The target is the molecular chaperone DnaJ from Adineta steineri, possibly a single domain of it.

Target sequence: MPTYICPRCNGSGKSNDTTAGCRPCKGTGNISGDLILCFRCEGNGKSKETTADCKSCSGTGAIPSSASMCSSCGGKGKSSGTTADCNTCNGKGYK

Starting minibinder: MPEMFRRYVEAIEFFYGRRAGRLMRRMVRLAFRGDLDEARRYYLEFRRAYREAGGDERIARNLFLLVVEEAAREAA

Predicted structure:
């Protein structure tokens, strides 16, 4: 699959906030054409609310470009008005 | 416009609001038509809308740079 310049790191392959390399491109600076950045974490791979891995991308910072956003939870990964995981997407926010 | 950018627009619209998504879509379409001056004007509006919705404006900048590069490849 062709690749494109990773918009998380703009081709540098480096992470701003860790010594580990940029996650969506696996440190290469180029991301697979089958993937887009995970916009729940903006490609960080870490939850914005905690230090745990982002549930939508499982810490990778990227999701399949074919993914459909989950309308049941509105992309939040939580059942409406609760802290419980959305049963439709299993907490991911996309399917 | 390329399917990849359509997917980015959809994701941004979903997470950062319809205004940010519409502005990005216009930016992308203009760039692929070769109107880079107007695409840059929409990028500035997109960047503002994205940041106001809670997004990291560095990501918006990097997306614009990617769009310009991919549009240039297609023009060649």
């Amino acid at each position: 699959m062709p690749t494109y310049i990773c918009p998380r790191c703009n081709g540098s392959g480096k992470s701003n906030d860790t010594t580990a390399g940029c996650r969506p491109c696996k440190g290469t600076g180029n991301i697979s054409g089958d993937l887009i950045l995970c916009f729940r974490c903006e490609g960080n791979g870490k939850s914005k609310e905690t230090t745990a891995d982002c549930k939508s991308c499982s810490g990778t910072g990227a999701i399949p470009s074919s993914a459909s956003m989950c309308s049941s939870c509105g992309g939040k990964g939580k059942s409406s008005g609760t802290t419980a995981d959305c049963n439709t997407c299993n907490g991911k926010g996309y399917k | 416009m390329p399917e990849m950018f359509r997917r980015y627009v959809e994701a941004i619209e979903f997470f950062y609001g319809r205004r940010a998504g519409r502005l990005m879509r216009r930016m992308v379409r203009l760039a692929f038509r070769g109107d880079l001056d107007e695409a840059r004007r929409y990028y500035l509006e997109f960047r503002r809308a994205y940041r106001e919705a809670g997004g990291d404006e560095r990501i918006a900048r990097n997306l614009f740079l990617l769009v310009v590069e991919e549009a240039a490849r297609e023009a060649a």

All structures and binding outcomes below are computed, and none has been measured.

Q: What do the binder mutations F15→I/E69→Q/E70→L do to the starting design?

A: The modelled interaction is about unchanged, so the starting design remains the current lead. In binder helix 1, F15 lies against target F39, R40, M69 and G75, while the smaller isoleucine reaches only the first two. Positions 69 and 70, in helix 4, hardly meet the target before or after. The contacts do not show why the shorter reach is tolerated.

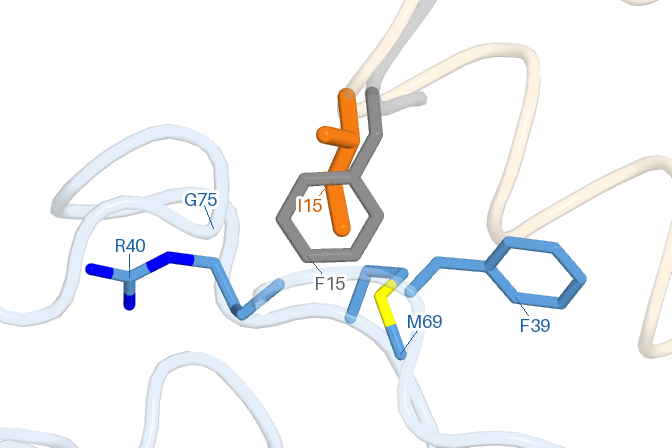
F15→I beside target F39, R40, M69 and G75, with the old side chain gray, the new one orange and target residues blue. These views use one predicted model apiece and draw its polar contacts as dashes; the text goes by what most predictions agree on, which may be fewer bonds.

Q: How does Y8→K/F14→M/L66→Q fare?

A: The calculation strongly disfavors it and cannot place the binder with confidence. In the current lead, binder Y8 nestles among target Y4, P7, I36, L37 and F39, hydrogen bonding to that tyrosine and the L37 backbone. Binder F14 covers target M69, G74 and G75, and binder L66 meets target Y4. Losing two rings and adding polar groups to this largely nonpolar surface is a plausible cause.

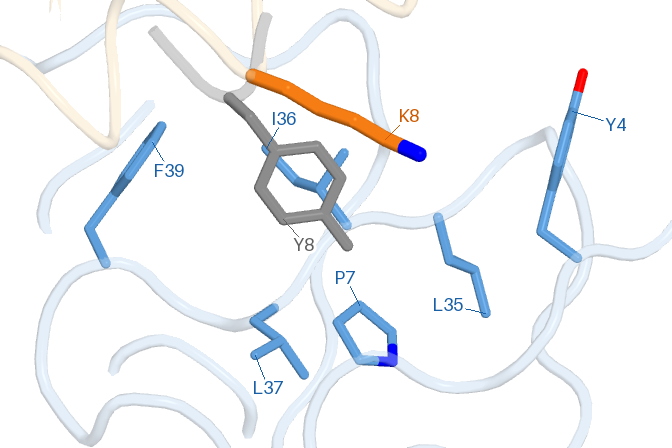
Y8→K with target Y4, P7, L35, I36, L37 and F39.

Q: What happens with D56→G, in a binder loop?

A: Predicted binding stays level, and the mutation is not kept. Position 56 hydrogen bonds to target E42 through its backbone, which glycine can do as well as aspartate.

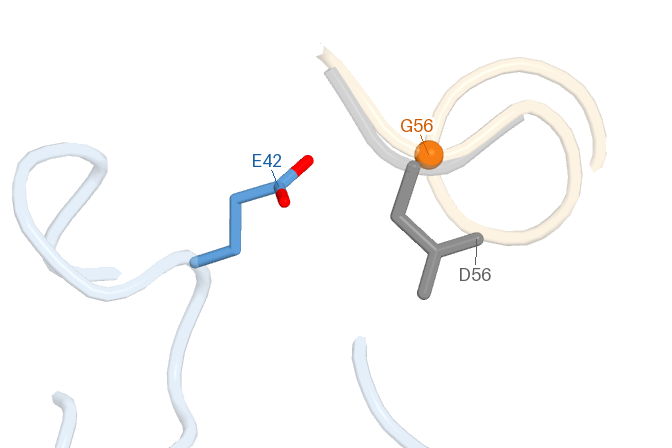
D56→G beside target E42.

Q: And its neighbor, G55→K?

A: This variant is favored by the calculation and becomes the current lead. Glycine only grazes target E42, whereas lysine lies against it, and binder I59 now reaches it too. A few helix 1 contacts come and go. A long, positive side chain probably suits this acidic spot, although no salt bridge is seen.

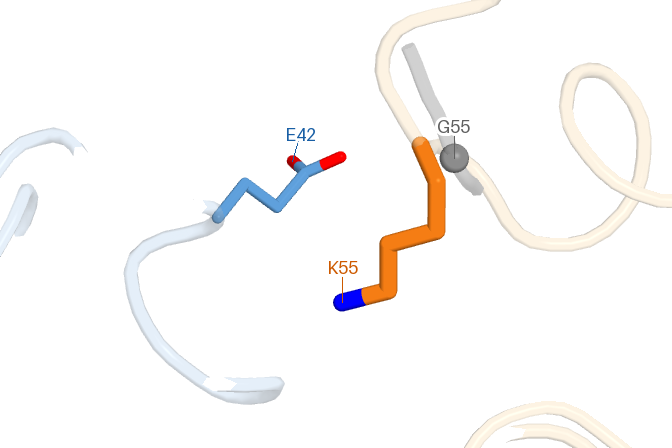
G55→K beside target E42.

Q: With K55 in place, what comes of M4→Y/A11→Q/L65→R?

A: The modelled interaction gets stronger, and all three mutations are carried forward. Binder A11 scarcely reaches target I36 and M69, but glutamine extends to target I36 and F39, and its amide hydrogen bonds to the L37 backbone. The new binder tyrosine meets target Y4 as methionine did, and position 65 still only brushes target N10. Q11 makes the clearest gain in contacts, but its share cannot be separated.

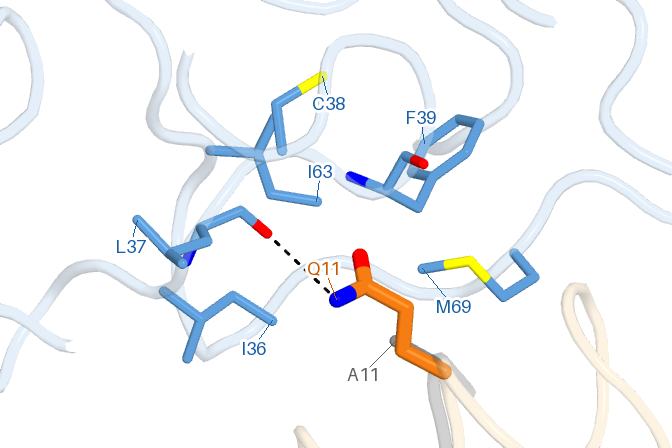
A11→Q with target I36, L37, C38, F39, I63 and M69.

Q: What is the effect of F15→R/I59→V?

A: Predicted binding weakens, so both are dropped. Arginine retains target F39 and hydrogen bonds to the G75 backbone, but it leaves M69 and brings its positive charge close to target R40. In helix 4, the shorter valine gives up the firm contact of I59 with target L37 and E42. Repulsion and looser packing may together outweigh a new salt bridge from binder D56 to target R8.

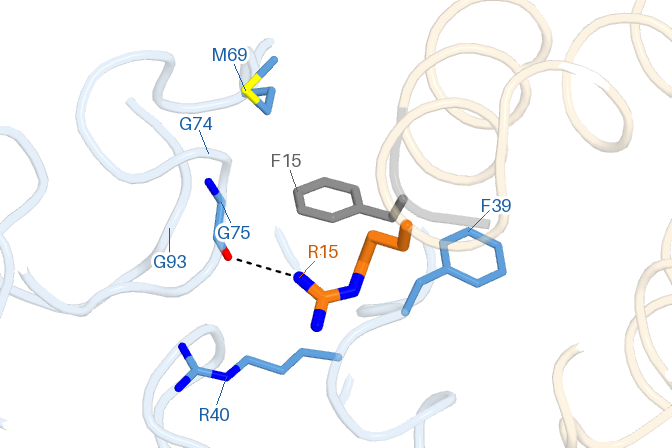
F15→R with target F39, R40, M69, G74, G75 and G93.

Q: How does the calculation treat D56→N/E69→R?

A: It favors the pair, which joins the current lead. Asparagine preserves the backbone hydrogen bond to target E42 while removing a negative charge near it. Arginine settles against target I5, which glutamate hardly reached. Since removing the charge with D56→G made little difference, R69 may matter more, though it is not tested alone.

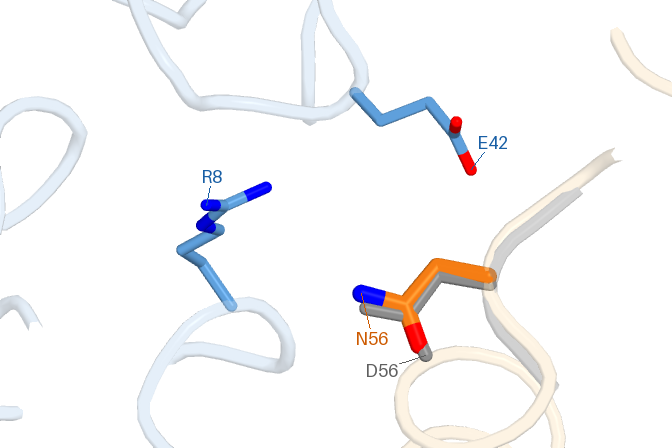
D56→N with target R8 and E42.

Q: What follows from Y16→L/K55→Y/N62→R?

A: The modelled interaction gets much weaker. Leucine still touches target F39 but has no hydroxyl to bond with its backbone as binder Y16 does. Tyrosine at 55 contacts target F39 and E42 without lysine's charge. Arginine at 62 retains the contacts of asparagine with target P7 and N10, adding a hydrogen bond to the R8 backbone. Meanwhile binder Y8 loses hold of target Y4, so the additions may come at the expense of more useful contacts.

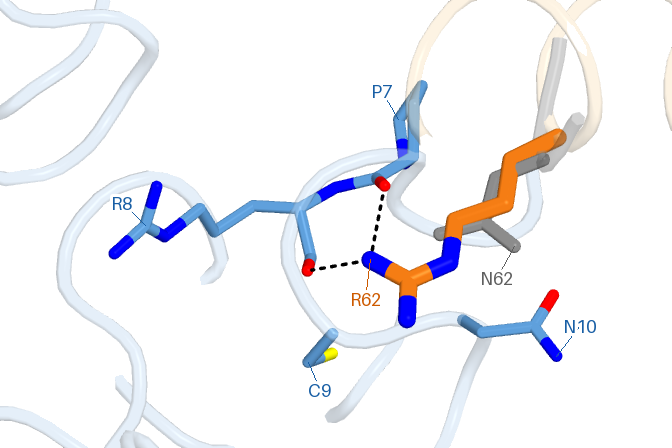
N62→R with target P7, R8, C9 and N10.

Q: What about N7→ position 7's neighbors and position 7 itself, mutated as R7→N/F14→W/F15→Y?

A: Predicted binding strengthens, making this variant the current lead. Binder Y15 keeps the ring contacts with target F39, M69 and G75, and gains a hydrogen bond to the G93 backbone, as its added hydroxyl allows. Binder W14 covers target S68 and M69 in place of M69 and G74. Binder N7 gives up target I36 but hydrogen bonds to the S65 backbone. Pairing with exposed backbone while preserving ring contacts may explain the joint gain.

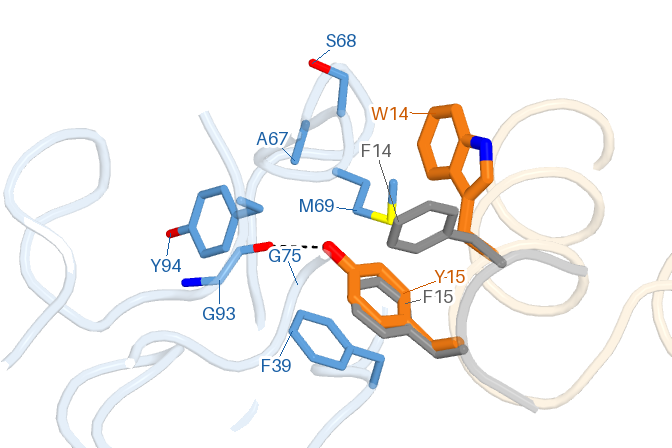
F15→Y and F14→W with target F39, A67, S68, M69, G75, G93 and Y94.

Q: Where does N7→R/Y8→V/N56→D lead?

A: It is heavily disfavored by the calculation. Valine touches target I36 and F39 but cannot supply the hydrogen bonds of binder Y8 to target Y4 and the L37 backbone. The binder shifts, and its Y15 leaves target M69 and G75. R7 and D56 maintain their hydrogen bonds, and both appear in earlier leads, so the loss of Y8 is the likeliest cause.

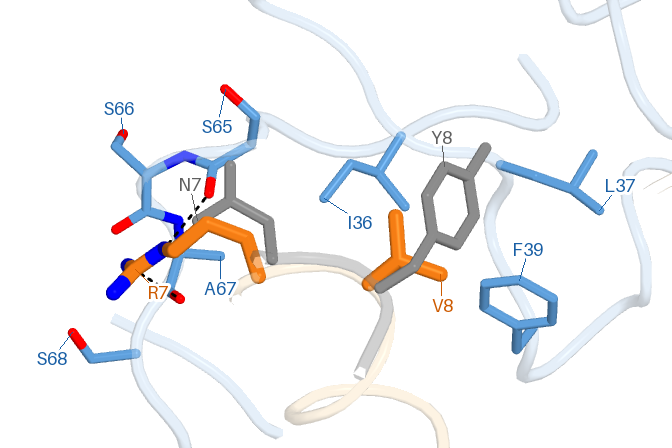
Y8→V and N7→R with target I36, L37, F39, S65, S66, A67 and S68.

Q: What does Y16→N/L66→V do?

A: Predicted binding falls sharply. Asparagine makes no lasting target contact, apparently too short to reach target F39, where binder Y16 both rests and hydrogen bonds. Valine still meets target Y4 and adds I5, which points suspicion at position 16. New hydrogen bonds from binder Y50 and K55 do not make up the difference.

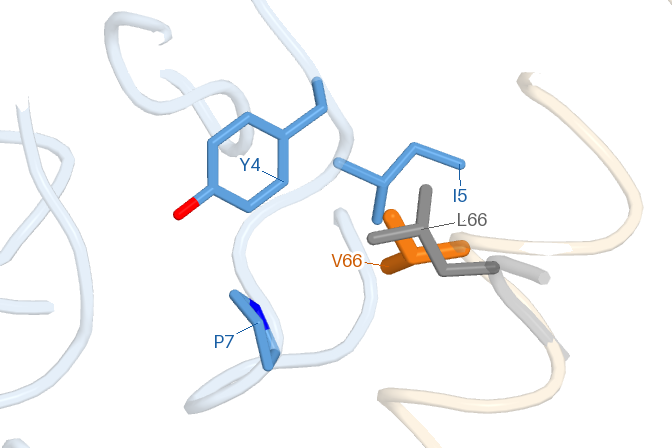
L66→V with target Y4, I5 and P7.

Q: How about Y15→T/L63→M/R69→N?

A: The modelled interaction is far weaker. Threonine holds only target F39, losing M69, G75 and the bond to G93, and binder Y16 comes away from F39 too. Methionine meets target P7 as leucine did, while asparagine falls short of target I5. The isoleucine tolerated earlier at 15 cautions against blaming a smaller side chain there alone.

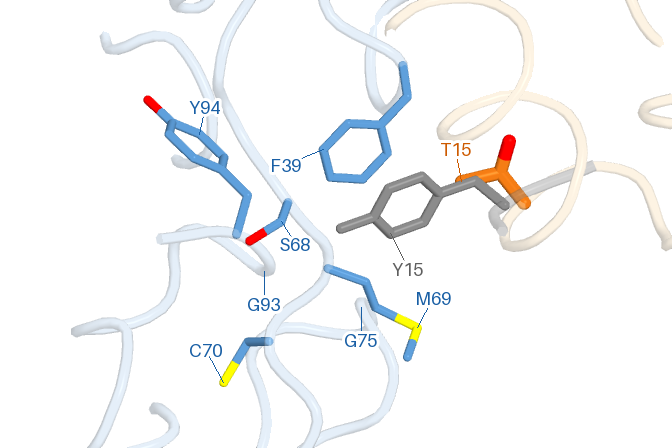
Y15→T with target F39, S68, M69, C70, G75, G93 and Y94.

Q: What results from Y4→P/L30→A/K55→G?

A: The calculation disfavors it by a wide margin. Glycine gives up the contact with target E42, undoing an earlier gain. Proline still touches target Y4 but may distort the start of helix 1. Position 30, in helix 2, lies off the interface, so any effect would probably come through the fold. The binder moves, breaking the hydrogen bonds from its N7 to target S65 and its Y8 to target Y4.

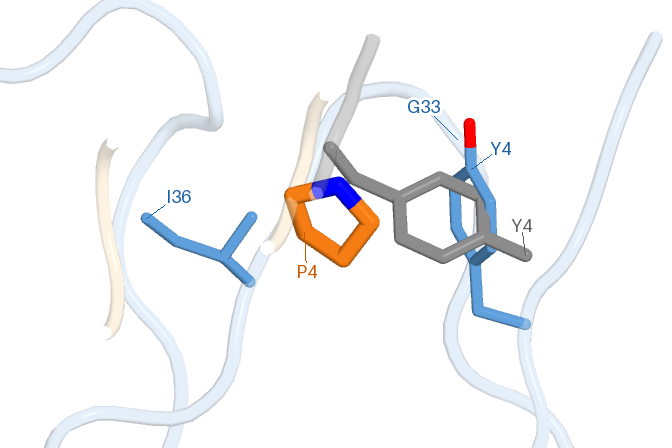
Y4→P with target Y4, G33 and I36.

Q: What is the outcome of N7→E/Y8→K/W14→I?

A: Predicted binding is much weaker, and no reliable arrangement of the complex emerges. The mutations replace the binder residues that meet target S65, the Y4/I36/L37 patch, and S68 and M69. Both variants with lysine at 8 end this way, suggesting that a flexible cation cannot stand in for that ring, although both also change position 14.

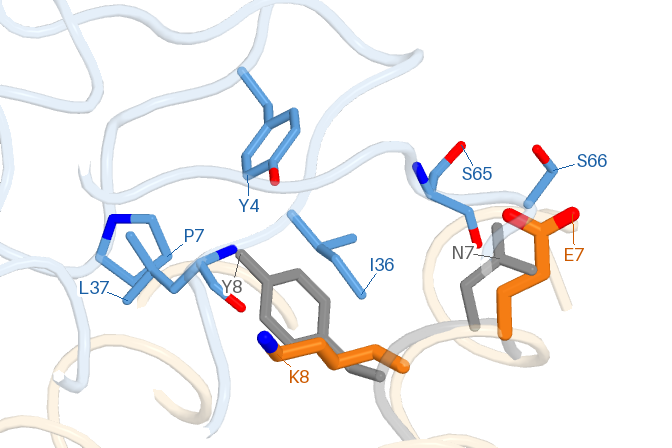
Y8→K and N7→E, overlaid on the current lead's pose, with target Y4, P7, I36, L37, S65 and S66.

Q: How is Y4→F/Y15→Q/R65→K judged?

A: It is strongly disfavored by the calculation. Glutamine keeps only target F39 from among the partners of binder Y15. Phenylalanine spreads from target Y4 to I31 and G33, while binder Y8 loses its hydrogen bonds to target Y4 and L37. Position 65 stays marginal. The new nonpolar contacts seem a poor trade for those polar ones.

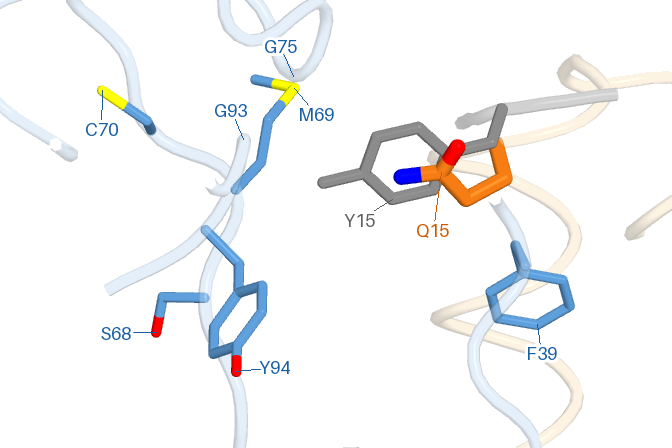
Y15→Q with target F39, S68, M69, C70, G75, G93 and Y94.

Q: What does Y50→L, in binder helix 3, do alone?

A: The modelled interaction weakens greatly. Tyrosine only skims target E42 and leucine makes no sustained contact, so direct contacts do not explain the drop. However, binder Q11 and Y15 lose their hydrogen bonds to the target A67 and G93 backbones, and binder W14 leaves target S68. Y50 may therefore help position helix 1.

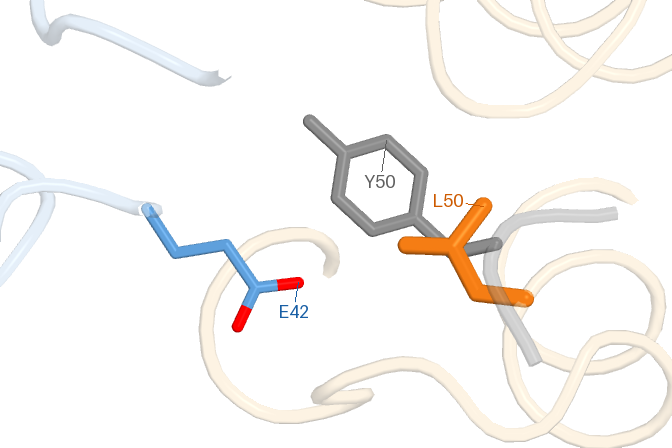
Y50→L beside target E42.

Q: What comes of Y4→K/Y15→W/N56→D?

A: Predicted binding drops steeply. Tryptophan lies against target F39 and R40, abandoning M69, G75 and the hydrogen bond to G93, so a larger ring does not reproduce tyrosine's fit. Lysine still meets target Y4, and aspartate keeps the backbone bond to target E42, though either new charge could contribute.

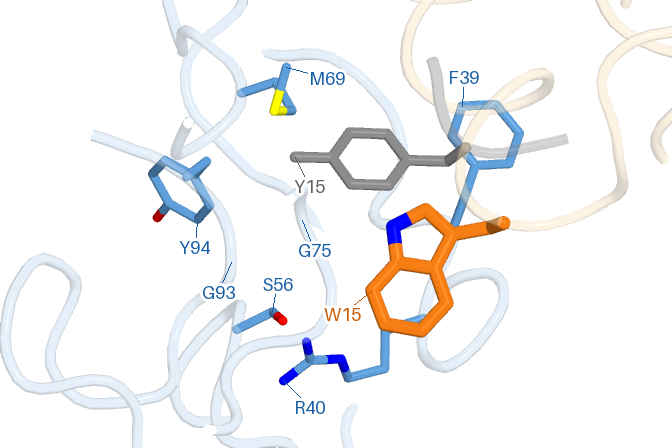
Y15→W with target F39, R40, S56, M69, G75, G93 and Y94.

The best design overall, far more favored by the calculation than the start and with a confidently predicted interface, carries M4→Y/R7→N/A11→Q/F14→W/F15→Y/G55→K/D56→N/L65→R/E69→R.

Final sequence: MPEYFRNYVEQIEWYYGRRAGRLMRRMVRLAFRGDLDEARRYYLEFRRAYREAGKNERIARNLFRLVVREAAREAA

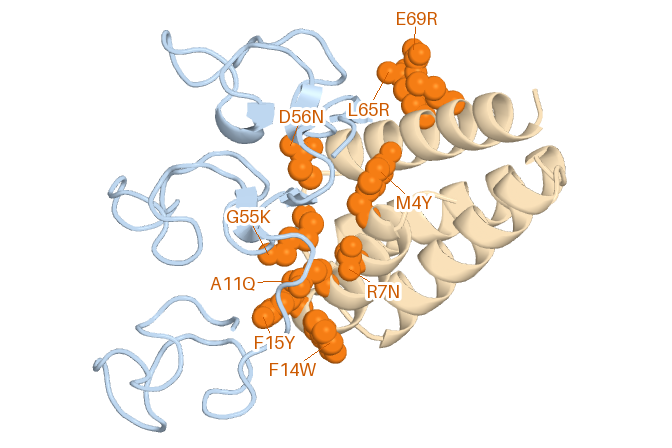
The final complex, with the target pale blue, the binder pale orange and side chains that differ from the start as orange spheres.

The predictions favor a binder whose helix 1 combines ring contacts with hydrogen bonds to the target backbone. Binder Y8 serves target Y4, I36 and L37; Y15 spans target F39, M69 and G75 and bonds to G93; and Y16 holds target F39. Around these tyrosines, the favored binder has rings at 4 and 14, and amides at 7 and 11 for the target S65 and A67 backbones. Its loop offers target E42 a lysine at 55 and the backbone of 56. Helix 4 presents nonpolar I59, L63 and L66 to target L37, P7 and Y4, with N62 bonding to the P7 backbone and R69 reaching target I5.

The calculation disfavors variants that replace binder Y8, Y16 or, once installed, Y15, that bring a positive charge near target R40, or that put proline in helix 1. That evidence comes from combined mutations. Single mutations support lysine over glycine at binder position 55, and tyrosine over leucine at 50, despite its slight contact with the target.